Side-chain replacements in an antibody Fv modelled against a rhodanese-like protein

The target, a rhodanese-like domain-containing protein from Henriciella (possibly one domain of it): MPVTKGDLMVRKAGGLLIDVRTPDEWRQTGVPVTAHTVSAEDPQFVQKVGELTGGDKSRRIALICRSDNRSAEARDTLMAAGFTNVTSINGGVTGPNGWIDADLPVRPYSN

The starting Fv, comprising heavy-chain (HC) and light-chain (LC) variable domains: VH: QVQLVESGGGVVQPGRSLRLSCAASGFTLSDYAMHWIRQSPGKGLEWVAIIRFGSGSTYYADSVKGRFTISRDNSKNTLYLQMNSLRAEDTAVYYCAKSASTPFMIGIGIDVWGQGTTVTVSS VL: DIQMTQSPSTLSTSVGDRVTITCRASQSISNELAWYQQKPGKAPKLLIYKASSLQSGVPSRFSGSGSGTEFTLTISSLQPDDFATYYCQQDDSGYTFGQGTKLEIK

The predicted pose of the binder on its target:
């Protein structure tokens, strides 16, 4: 899914956008303004995503990483855990045709 | 013990098809992302395809897209590569390979490789 | 497509030497880089993942460093068992290998 569809999904369709990068990456670039931050490298990744959905595994979720591969792996992890509506965003935050390339807004990460 | 054994290589003419198999033992193949990677004489390693775990998505190198299909049969714990419209540049040793990544630790490289099977495409 | 370029292509060296092999990505890949060792007639073996994490069972004389576009594999004191070909691979977007670096006895 392109970054612009991911942004529209959150703003207009009530989906969750999750930035699955590392905390260092969030600090370096900021985070998509509409995104929650849950690292795919966190051992509690599945649990924390479950908490964000309020236990609703059918909730629409888009995952974004730096470019492509980590969000695709994280999608597979969530689908294996029973999430039924998970999509991976192409281009990521900093990749070609990604979030920053599309002039979409970021917010500072403070944690 | 974790093991991958490829088979189905051989000598074929250009334009023909060949199906490679990879039998997995010591782990459940559908729990991991699986790759095909090839290595030609005088060339280095070239990634070919991935199938991600579960009912997982597939992804291909541009050089094989539209000609090759990665698949698996979970009941046989076996990975396949269907190779159609073979070309001379497809001549290589083909490895099947297992990602080390798990739902709890992603981004770990490829930790188990088979011994390879040789495909030769020649007139 | 992310292209990976290794240097040197071949390195002649002696047991006990410090060896450095470099890998350059055509665009930033953060730390999403792995190093593999391959001996003739054998499949590749994973050495390093995430640019600097040592795979289980790999001797501590191997280390990796770098981020962004420039990466190095270092062997602190070369052993006879280390003569092989080394490949880097990016796994940020796709799974592209470098062309390899052959490490030979001087």
């Amino acid at each position: 899914m392109p970054v612009t569809k991911g942004d529209l999904m959150v703003r207009k369709a009530g989906g969750l956008l999750i930035d699955v990068r590392t905390p260092d990456e969030w600090r370096q670039t900021g985070v998509p303004v509409t995104a929650h931050t849950v690292s795919a490298e966190d051992p509690q990744f599945v649990q924390k995503v479950g908490e964000l959905t309020g236990g609703d595994k059918s909730r629409r979720i888009a995952l974004i990483c730096r470019s492509d591969n980590r969000s695709a792996e994280a999608r597979d992890t969530l689908m294996a855990a029973g999430f039924t509506n998970v999509t991976s965003i192409n281009g990521g935050v900093t990749g070609p045709n990604g979030w920053i390339d599309a002039d979409l807004p970021v917010r500072p990460y403070s944690n | 013990q974790v093991q991958l054994v490829e088979s189905g290589g051989g000598v074929v003419q250009p334009g023909r098809s060949l199906r490679l198999s990879c039998a997995a033992s010591g782990f459940t193949l559908s729990d991991y992302a699986m790759h095909w990677i090839r290595q030609s004489p005088g060339k280095g390693l070239e990634w070919v395809a991935i199938i991600r775990f579960g009912s997982g998505s597939t992804y291909y190198a541009d050089s094989v897209k539209g000609r090759f299909t990665i698949s698996r049969d979970n009941s046989k714990n076996t990975l396949y590569l269907q190779m159609n419209s073979l070309r001379a540049e497809d001549t290589a040793v083909y490895y099947c390979a297992k990602s080390a990544s798990t739902p709890f630790m992603i981004g770990i490289g490829i930790d188990v490789w088979g011994q390879g099977t040789t495909v030769t495409v020649s007139s | 497509d992310i292209q990976m370029t290794q240097s040197p292509s071949t390195l002649s060296t002696s047991v006990g030497d410090r060896v450095t092999i470099t890998c350059r990505a055509s665009q930033s890949i953060s730390n999403e880089l792995a190093w593999y060792q391959q001996k003739p007639g054998k499949a590749p073996k994973l050495l390093i993942y995430k640019a600097s994490s040592l795979q289980s069972g790999v001797p501590s004389r191997f280390s990796g460093s770098g981020s962004g576009t420039e990466f190095t594999l270092t062997i602190s004191s070369l052993q006879p068992d280390d003569f092989a070909t080394y490949y880097c691979q990016q796994d940020d977007s796709g799974y592209t290998f470098g062309q390899g670096t052959k490490l030979e006895i001087k």

The site combined a helical face, including target Glu73, Asp76 and Thr77, with loops bearing Glu41 and the stretch from Arg66 to Asp68. HC loops lay along the helix, while LC loops met Glu41 and the segment from Arg66 to Arg70. Numbering is sequential along each chain, and antibody residues are marked HC or LC; unmarked residues belong to the target.

All structures and outcomes described here were predicted by computation, and none was measured. Each mutant was built from and compared with the best design so far, the incumbent.

The first mutant combined HC p.Ile106Gln and LC p.Lys50Asn. The isoleucine had rested against target Ala40, Arg70 and Glu73, and the lysine had formed a salt bridge with Glu41. Given these replacements, the mutant was expected to bind less well than the incumbent. It could not be placed reliably on the target. Losing a nonpolar side chain or an ion pair could have been responsible, but the effects were not separable.

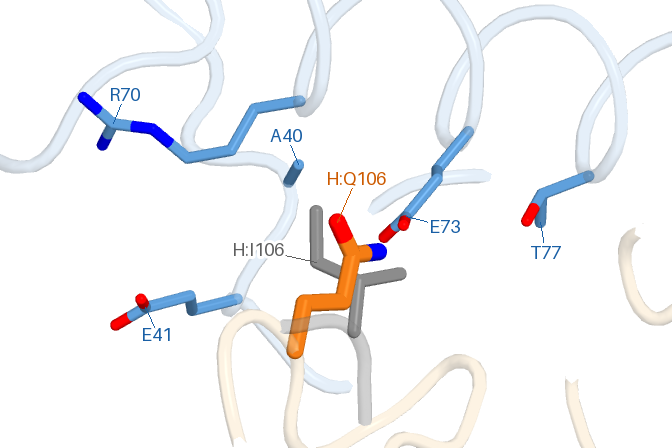
HC p.Ile106Gln near target Ala40, Arg70 and Glu73, with the old side chain gray, the new one orange and target residues blue. Here and below, any dashes link polar atoms that lie close in one sampled model; the discussion ignores those that don't recur across predictions.

LC p.Ser30Asp was paired with LC p.Gly94Asp. The serine had only grazed target Glu25 and Arg66, while the glycine backbone had hydrogen-bonded to Asn69. Together, the replacements were predicted to impair binding greatly. No dependable binding geometry emerged. Added negative charge near target Glu25 and Asp68 may have been unfavorable, although neither replacement could be singled out.

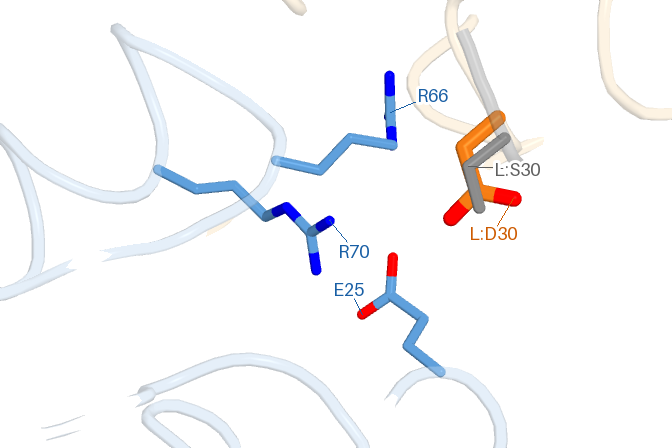
LC p.Ser30Asp near target Glu25, Arg66 and Arg70.

LC p.Ser30Tyr changed the same lightly engaged serine on its own. On evaluation, this mutant was predicted to bind far more strongly, and it became the incumbent. The tyrosine lay against target Glu25 and Arg66 and hydrogen-bonded to Thr22, while LC Asp92 gained contact with Arg66. A rigid ring tipped with a hydroxyl probably filled space and reached a partner that serine could not.

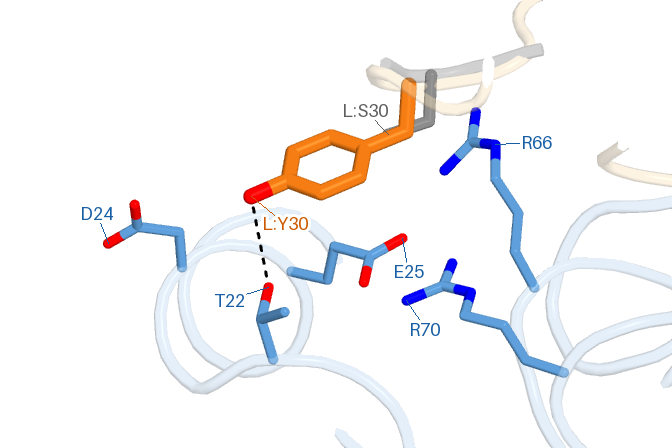
LC p.Ser30Tyr near target Thr22, Glu25 and Arg66.

HC p.Ile106Asn put a short amide in place of the isoleucine touching target Ala40, Arg70 and Glu73. The prediction classed it as affinity-reducing. Asparagine retained only Glu73, and HC Phe53 and HC Ser57 lost contacts with Ala80 and Arg75, respectively. A flat, polar amide may have suited this space less well than a side chain branched close to the backbone.

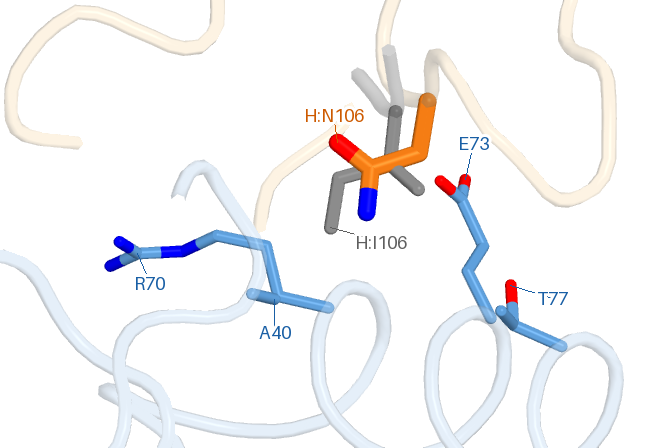
HC p.Ile106Asn near target Ala40, Arg70 and Glu73.

LC p.Tyr30Met removed the ring that had engaged target Thr22, Glu25 and Arg66. The resulting mutant was expected to fall far short of the incumbent. Methionine touched only Glu25, and LC Glu32 no longer lay against Arg70. Nonpolar bulk apparently could not substitute for the ring's flat surface and hydrogen-bonding tip.

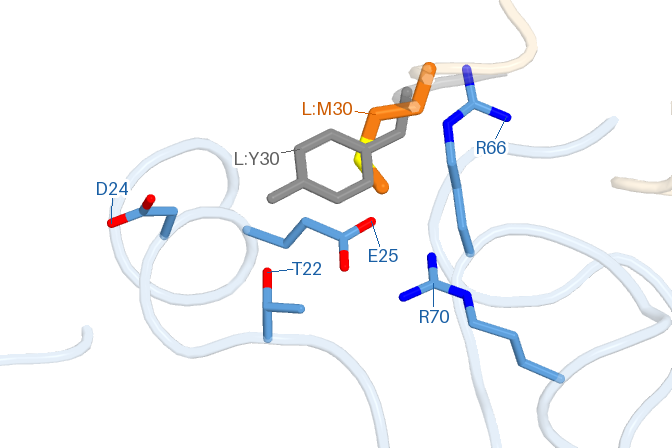
LC p.Tyr30Met near target Thr22, Glu25 and Arg66.

LC p.Ser28Asp altered a serine that had hydrogen-bonded to target Arg66. This replacement improved modelled binding and was carried forward. Aspartate formed a salt bridge with Arg66, so the likely benefit was the upgrade from a neutral partner to one of complementary charge. Elsewhere, LC Tyr30 settled against Thr22, and HC Ser55 gained contacts with Arg75 and Asp76.

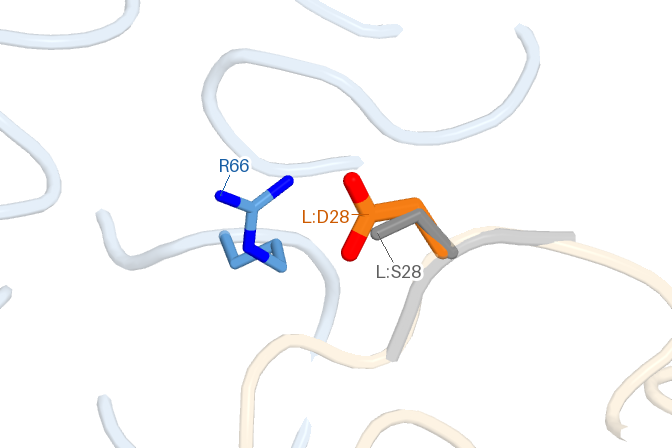
LC p.Ser28Asp beside target Arg66.

LC p.Asp91Asn neutralized a residue whose link to target Asn69 was a backbone hydrogen bond. This mutant was predicted to bind more strongly and became the incumbent. The bond persisted and nothing new appeared, so the contacts did not explain the gain. Possibly it helped to remove a charge that had no salt-bridge partner on the target, since such charges are costly to strip of water.

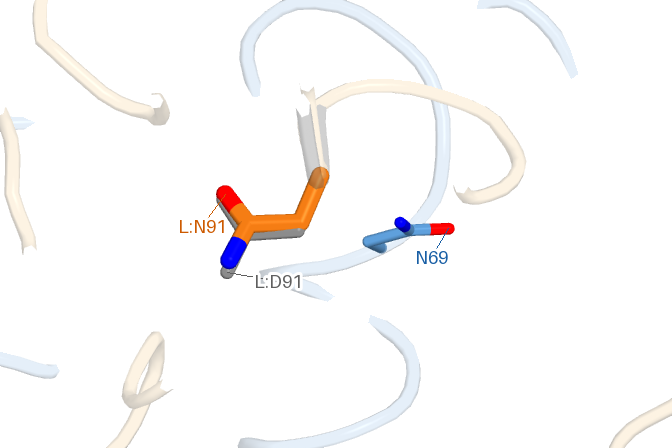
LC p.Asp91Asn beside target Asn69.

HC p.Ile106Phe introduced an aromatic ring where isoleucine had met target Ala40, Arg70 and Glu73. Its computed effect was to lower affinity. Phenylalanine kept Ala40 and Glu73 and reached Ala74, but lost Arg70. HC Ser101 also lost a hydrogen bond to Glu73, and HC Ser55 lost contact with Arg75. The larger side chain may have disturbed the seating of the HC loops on the helix.

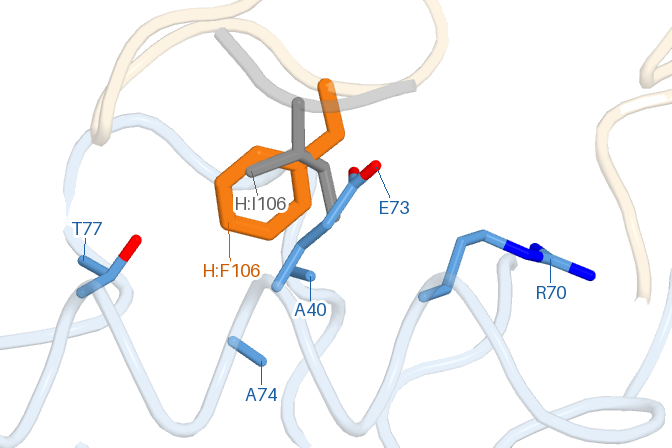
HC p.Ile106Phe near target Ala40, Arg70, Glu73 and Ala74.

LC p.Lys50Glu reversed the charge of the lysine paired with target Glu41. With this change, the mutant was expected to trail the incumbent in binding. The new glutamate sat close to Glu41, and the bond from HC Ser101 to Glu73 disappeared. Turning attraction into repulsion was the most direct explanation.

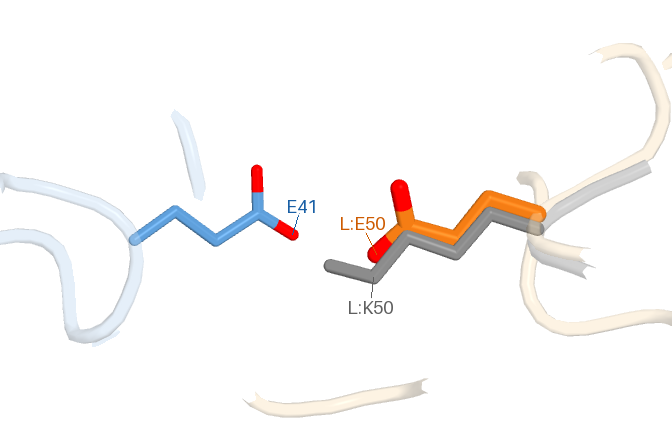
LC p.Lys50Glu beside target Glu41.

LC p.Tyr30Ser restored the original residue in place of the tyrosine contacting target Thr22, Glu25 and Arg66. The reversion was predicted to impair binding. Serine merely brushed Glu25, Arg66 and Arg70 and made no bond to Thr22. The tyrosine's reach thus appeared to matter even after the improvements at LC positions 28 and 91.

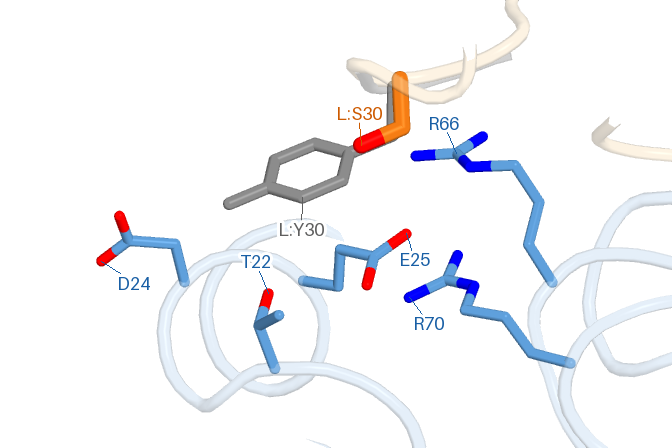
LC p.Tyr30Ser near target Thr22, Glu25, Arg66 and Arg70.

LC p.Asp28Ile was combined with LC p.Asn91Asp. The aspartate had held a salt bridge to target Arg66 and a hydrogen bond to Gln28, and the asparagine had made the backbone bond to Asn69. This mutant was computed to bind far more weakly. Both positions were left with backbone bonds only, to Arg66 and Asn69, and a new salt bridge from LC Asp92 to Arg66 evidently did not compensate. Each replacement undid an earlier gain, so both probably contributed, in unknown proportions.

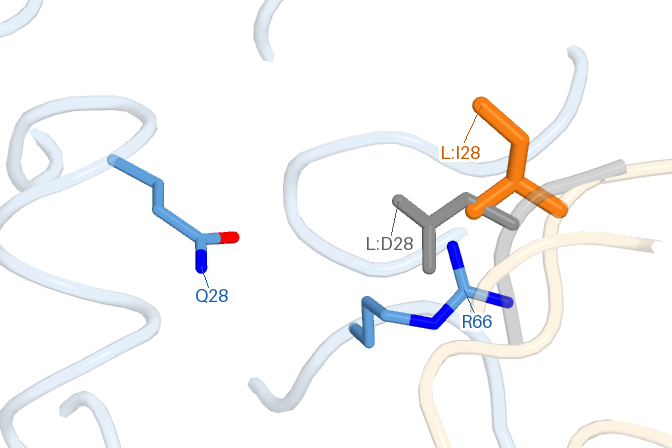
LC p.Asp28Ile near target Gln28 and Arg66.

LC p.Glu32Gln was introduced with LC p.Gly94Leu. The glutamate had formed a salt bridge with target Arg70 while lying near the like-charged Glu41, and the glycine had bonded to Asn69 through its backbone. The pair was classed as affinity-enhancing in the prediction, and both were carried forward. Glutamine still lay against Arg70, which now formed a salt bridge with LC Asp92. Leucine kept the backbone bond, although LC Ser93 and LC Tyr95 lost close contact with Asp68 and Asn69, respectively. Relieving repulsion while Arg70 found another partner was a plausible benefit, but neither replacement was tested alone.

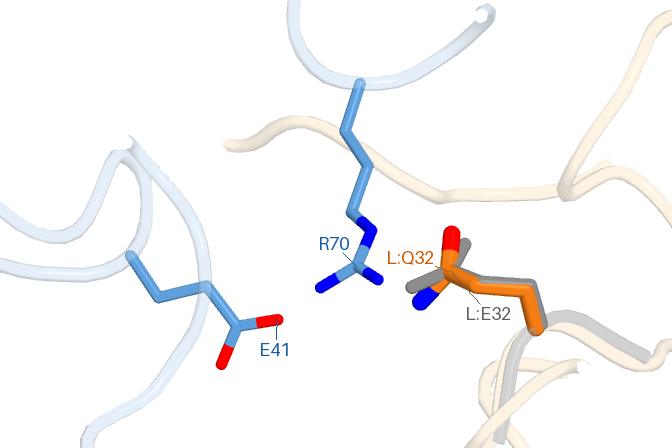
LC p.Glu32Gln near target Glu41 and Arg70.

LC p.Tyr30Arg placed a positive charge where tyrosine had engaged target Thr22, Glu25 and Arg66. Given this replacement, binding was expected to fall below that of the incumbent. Arginine formed salt bridges with Glu25 and Glu41, but approached the like-charged Arg70 and gave up Thr22 and Arg66. LC Lys50 lost its own bridge to Glu41, and LC Asp28 and LC Gln32 lost contacts with Gln28 and Arg70, respectively. The new ion pairs seemed to come at the expense of the existing network.

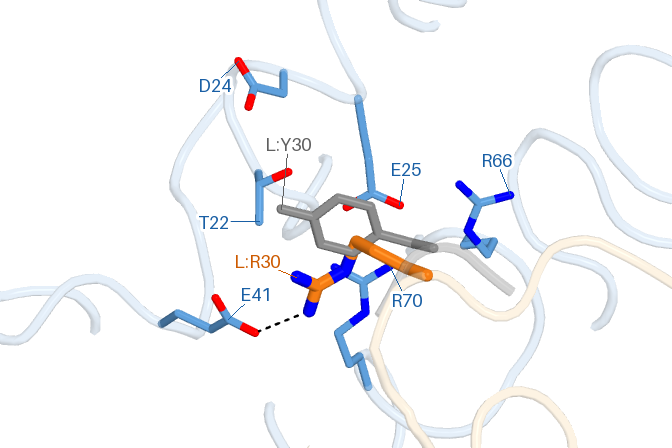
LC p.Tyr30Arg near target Thr22, Glu25, Glu41, Arg66 and Arg70.

HC p.Pro103Ile replaced a proline that had touched target Thr77 and Ala80, with a backbone hydrogen bond to Thr77. It left predicted binding about the same, and the incumbent was retained. Isoleucine kept only the nonbonded contact with Thr77. The lost interactions may have been minor, or offset by the new side chain's fit.

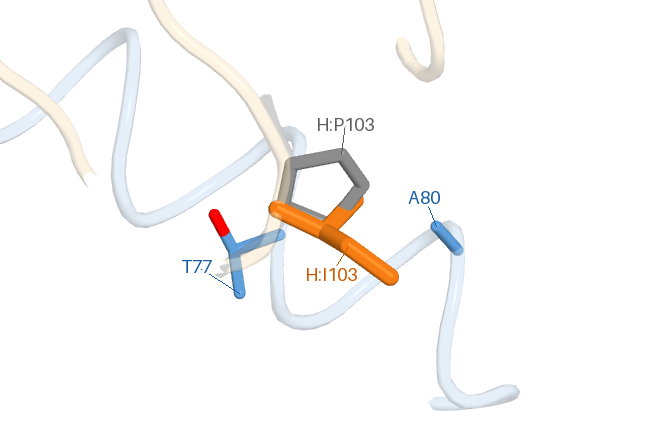
HC p.Pro103Ile near target Thr77 and Ala80.

LC p.Asp92Met removed an aspartate that had touched target Arg66, hydrogen-bonded to Ser67 and formed a salt bridge with Arg70, while its backbone bonded to those of Asp68 and Asn69. The mutant was predicted to bind far more weakly. Methionine preserved the backbone pairing and lay against Arg66 and Ser67, but lost the salt bridge and held Ser67 only by a backbone bond. HC Ser55 lost its hold on Arg75, while HC Arg52 gained a salt bridge to Asp76. The carboxylate was probably central, particularly as LC position 32 no longer offered Arg70 a negative charge.

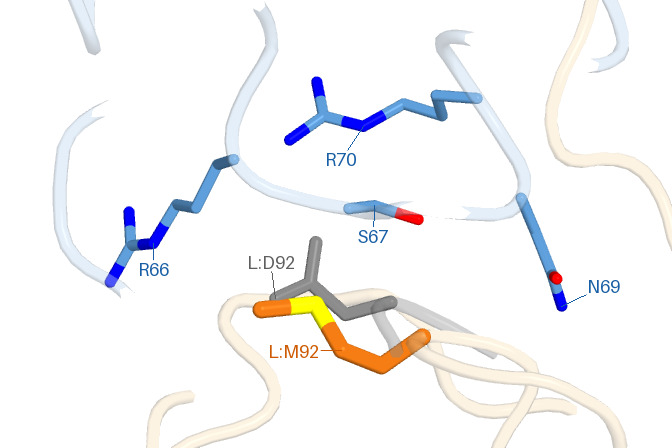
LC p.Asp92Met near target Arg66, Ser67, Asn69 and Arg70.

HC p.Ile106Thr shortened the side chain contacting target Ala40, Arg70 and Glu73. The prediction classed it as roughly affinity-neutral, and the incumbent stood. Threonine touched only Glu73, and HC Pro103 lost its backbone bond to Thr77. Asparagine had likewise kept only Glu73 yet fared worse, so direct contacts did not explain the difference. Threonine shares isoleucine's branching at the beta carbon, which may have helped maintain the loop's shape.

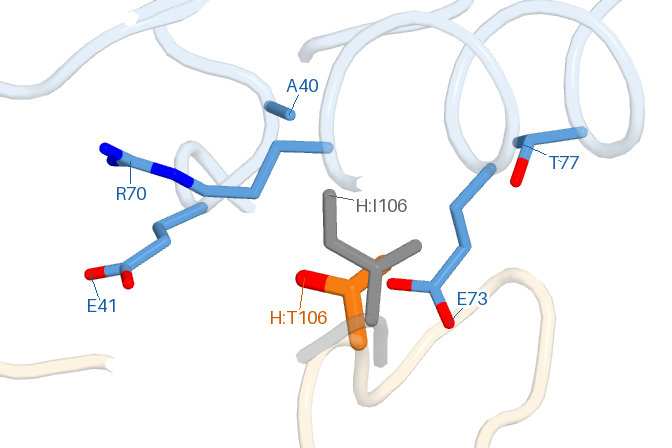
HC p.Ile106Thr near target Ala40, Arg70 and Glu73.

The best design overall carried LC p.Ser28Asp, p.Ser30Tyr, p.Glu32Gln, p.Asp91Asn and p.Gly94Leu, with the HC unchanged. It was predicted to bind far better than the starting Fv, through a confidently modelled interface.

Its sequence: VH: QVQLVESGGGVVQPGRSLRLSCAASGFTLSDYAMHWIRQSPGKGLEWVAIIRFGSGSTYYADSVKGRFTISRDNSKNTLYLQMNSLRAEDTAVYYCAKSASTPFMIGIGIDVWGQGTTVTVSS VL: DIQMTQSPSTLSTSVGDRVTITCRASQDIYNQLAWYQQKPGKAPKLLIYKASSLQSGVPSRFSGSGSGTEFTLTISSLQPDDFATYYCQQNDSLYTFGQGTKLEIK

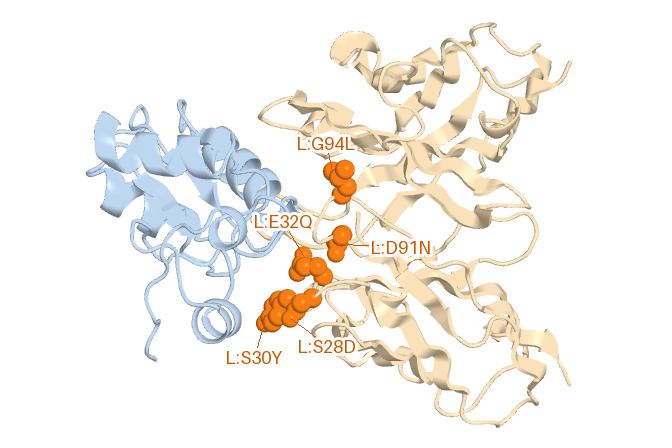
The whole final complex, with the target pale blue, the binder pale orange and side chains that differ from the start as orange spheres.

Taken together, the predictions favored charges matched to individual target residues: aspartate at LC 28 for Arg66, aspartate at LC 92 for Ser67 and Arg70, and lysine at LC 50 for Glu41. They favored tyrosine at LC 30, spanning Thr22, Glu25 and Arg66, and neutral asparagine at LC 91, where backbone bonding held Asn69. Glutamine at LC 32 and leucine at LC 94 were supported only as a pair. Against the helix, HC 106 was best served by a compact, beta-branched residue, isoleucine or threonine, while HC 103 accepted proline or isoleucine. The predictions argued against serine, methionine or arginine at LC 30, asparagine or phenylalanine at HC 106, an acid facing Glu41, and nonpolar replacement of the aspartates that engaged the target's arginines.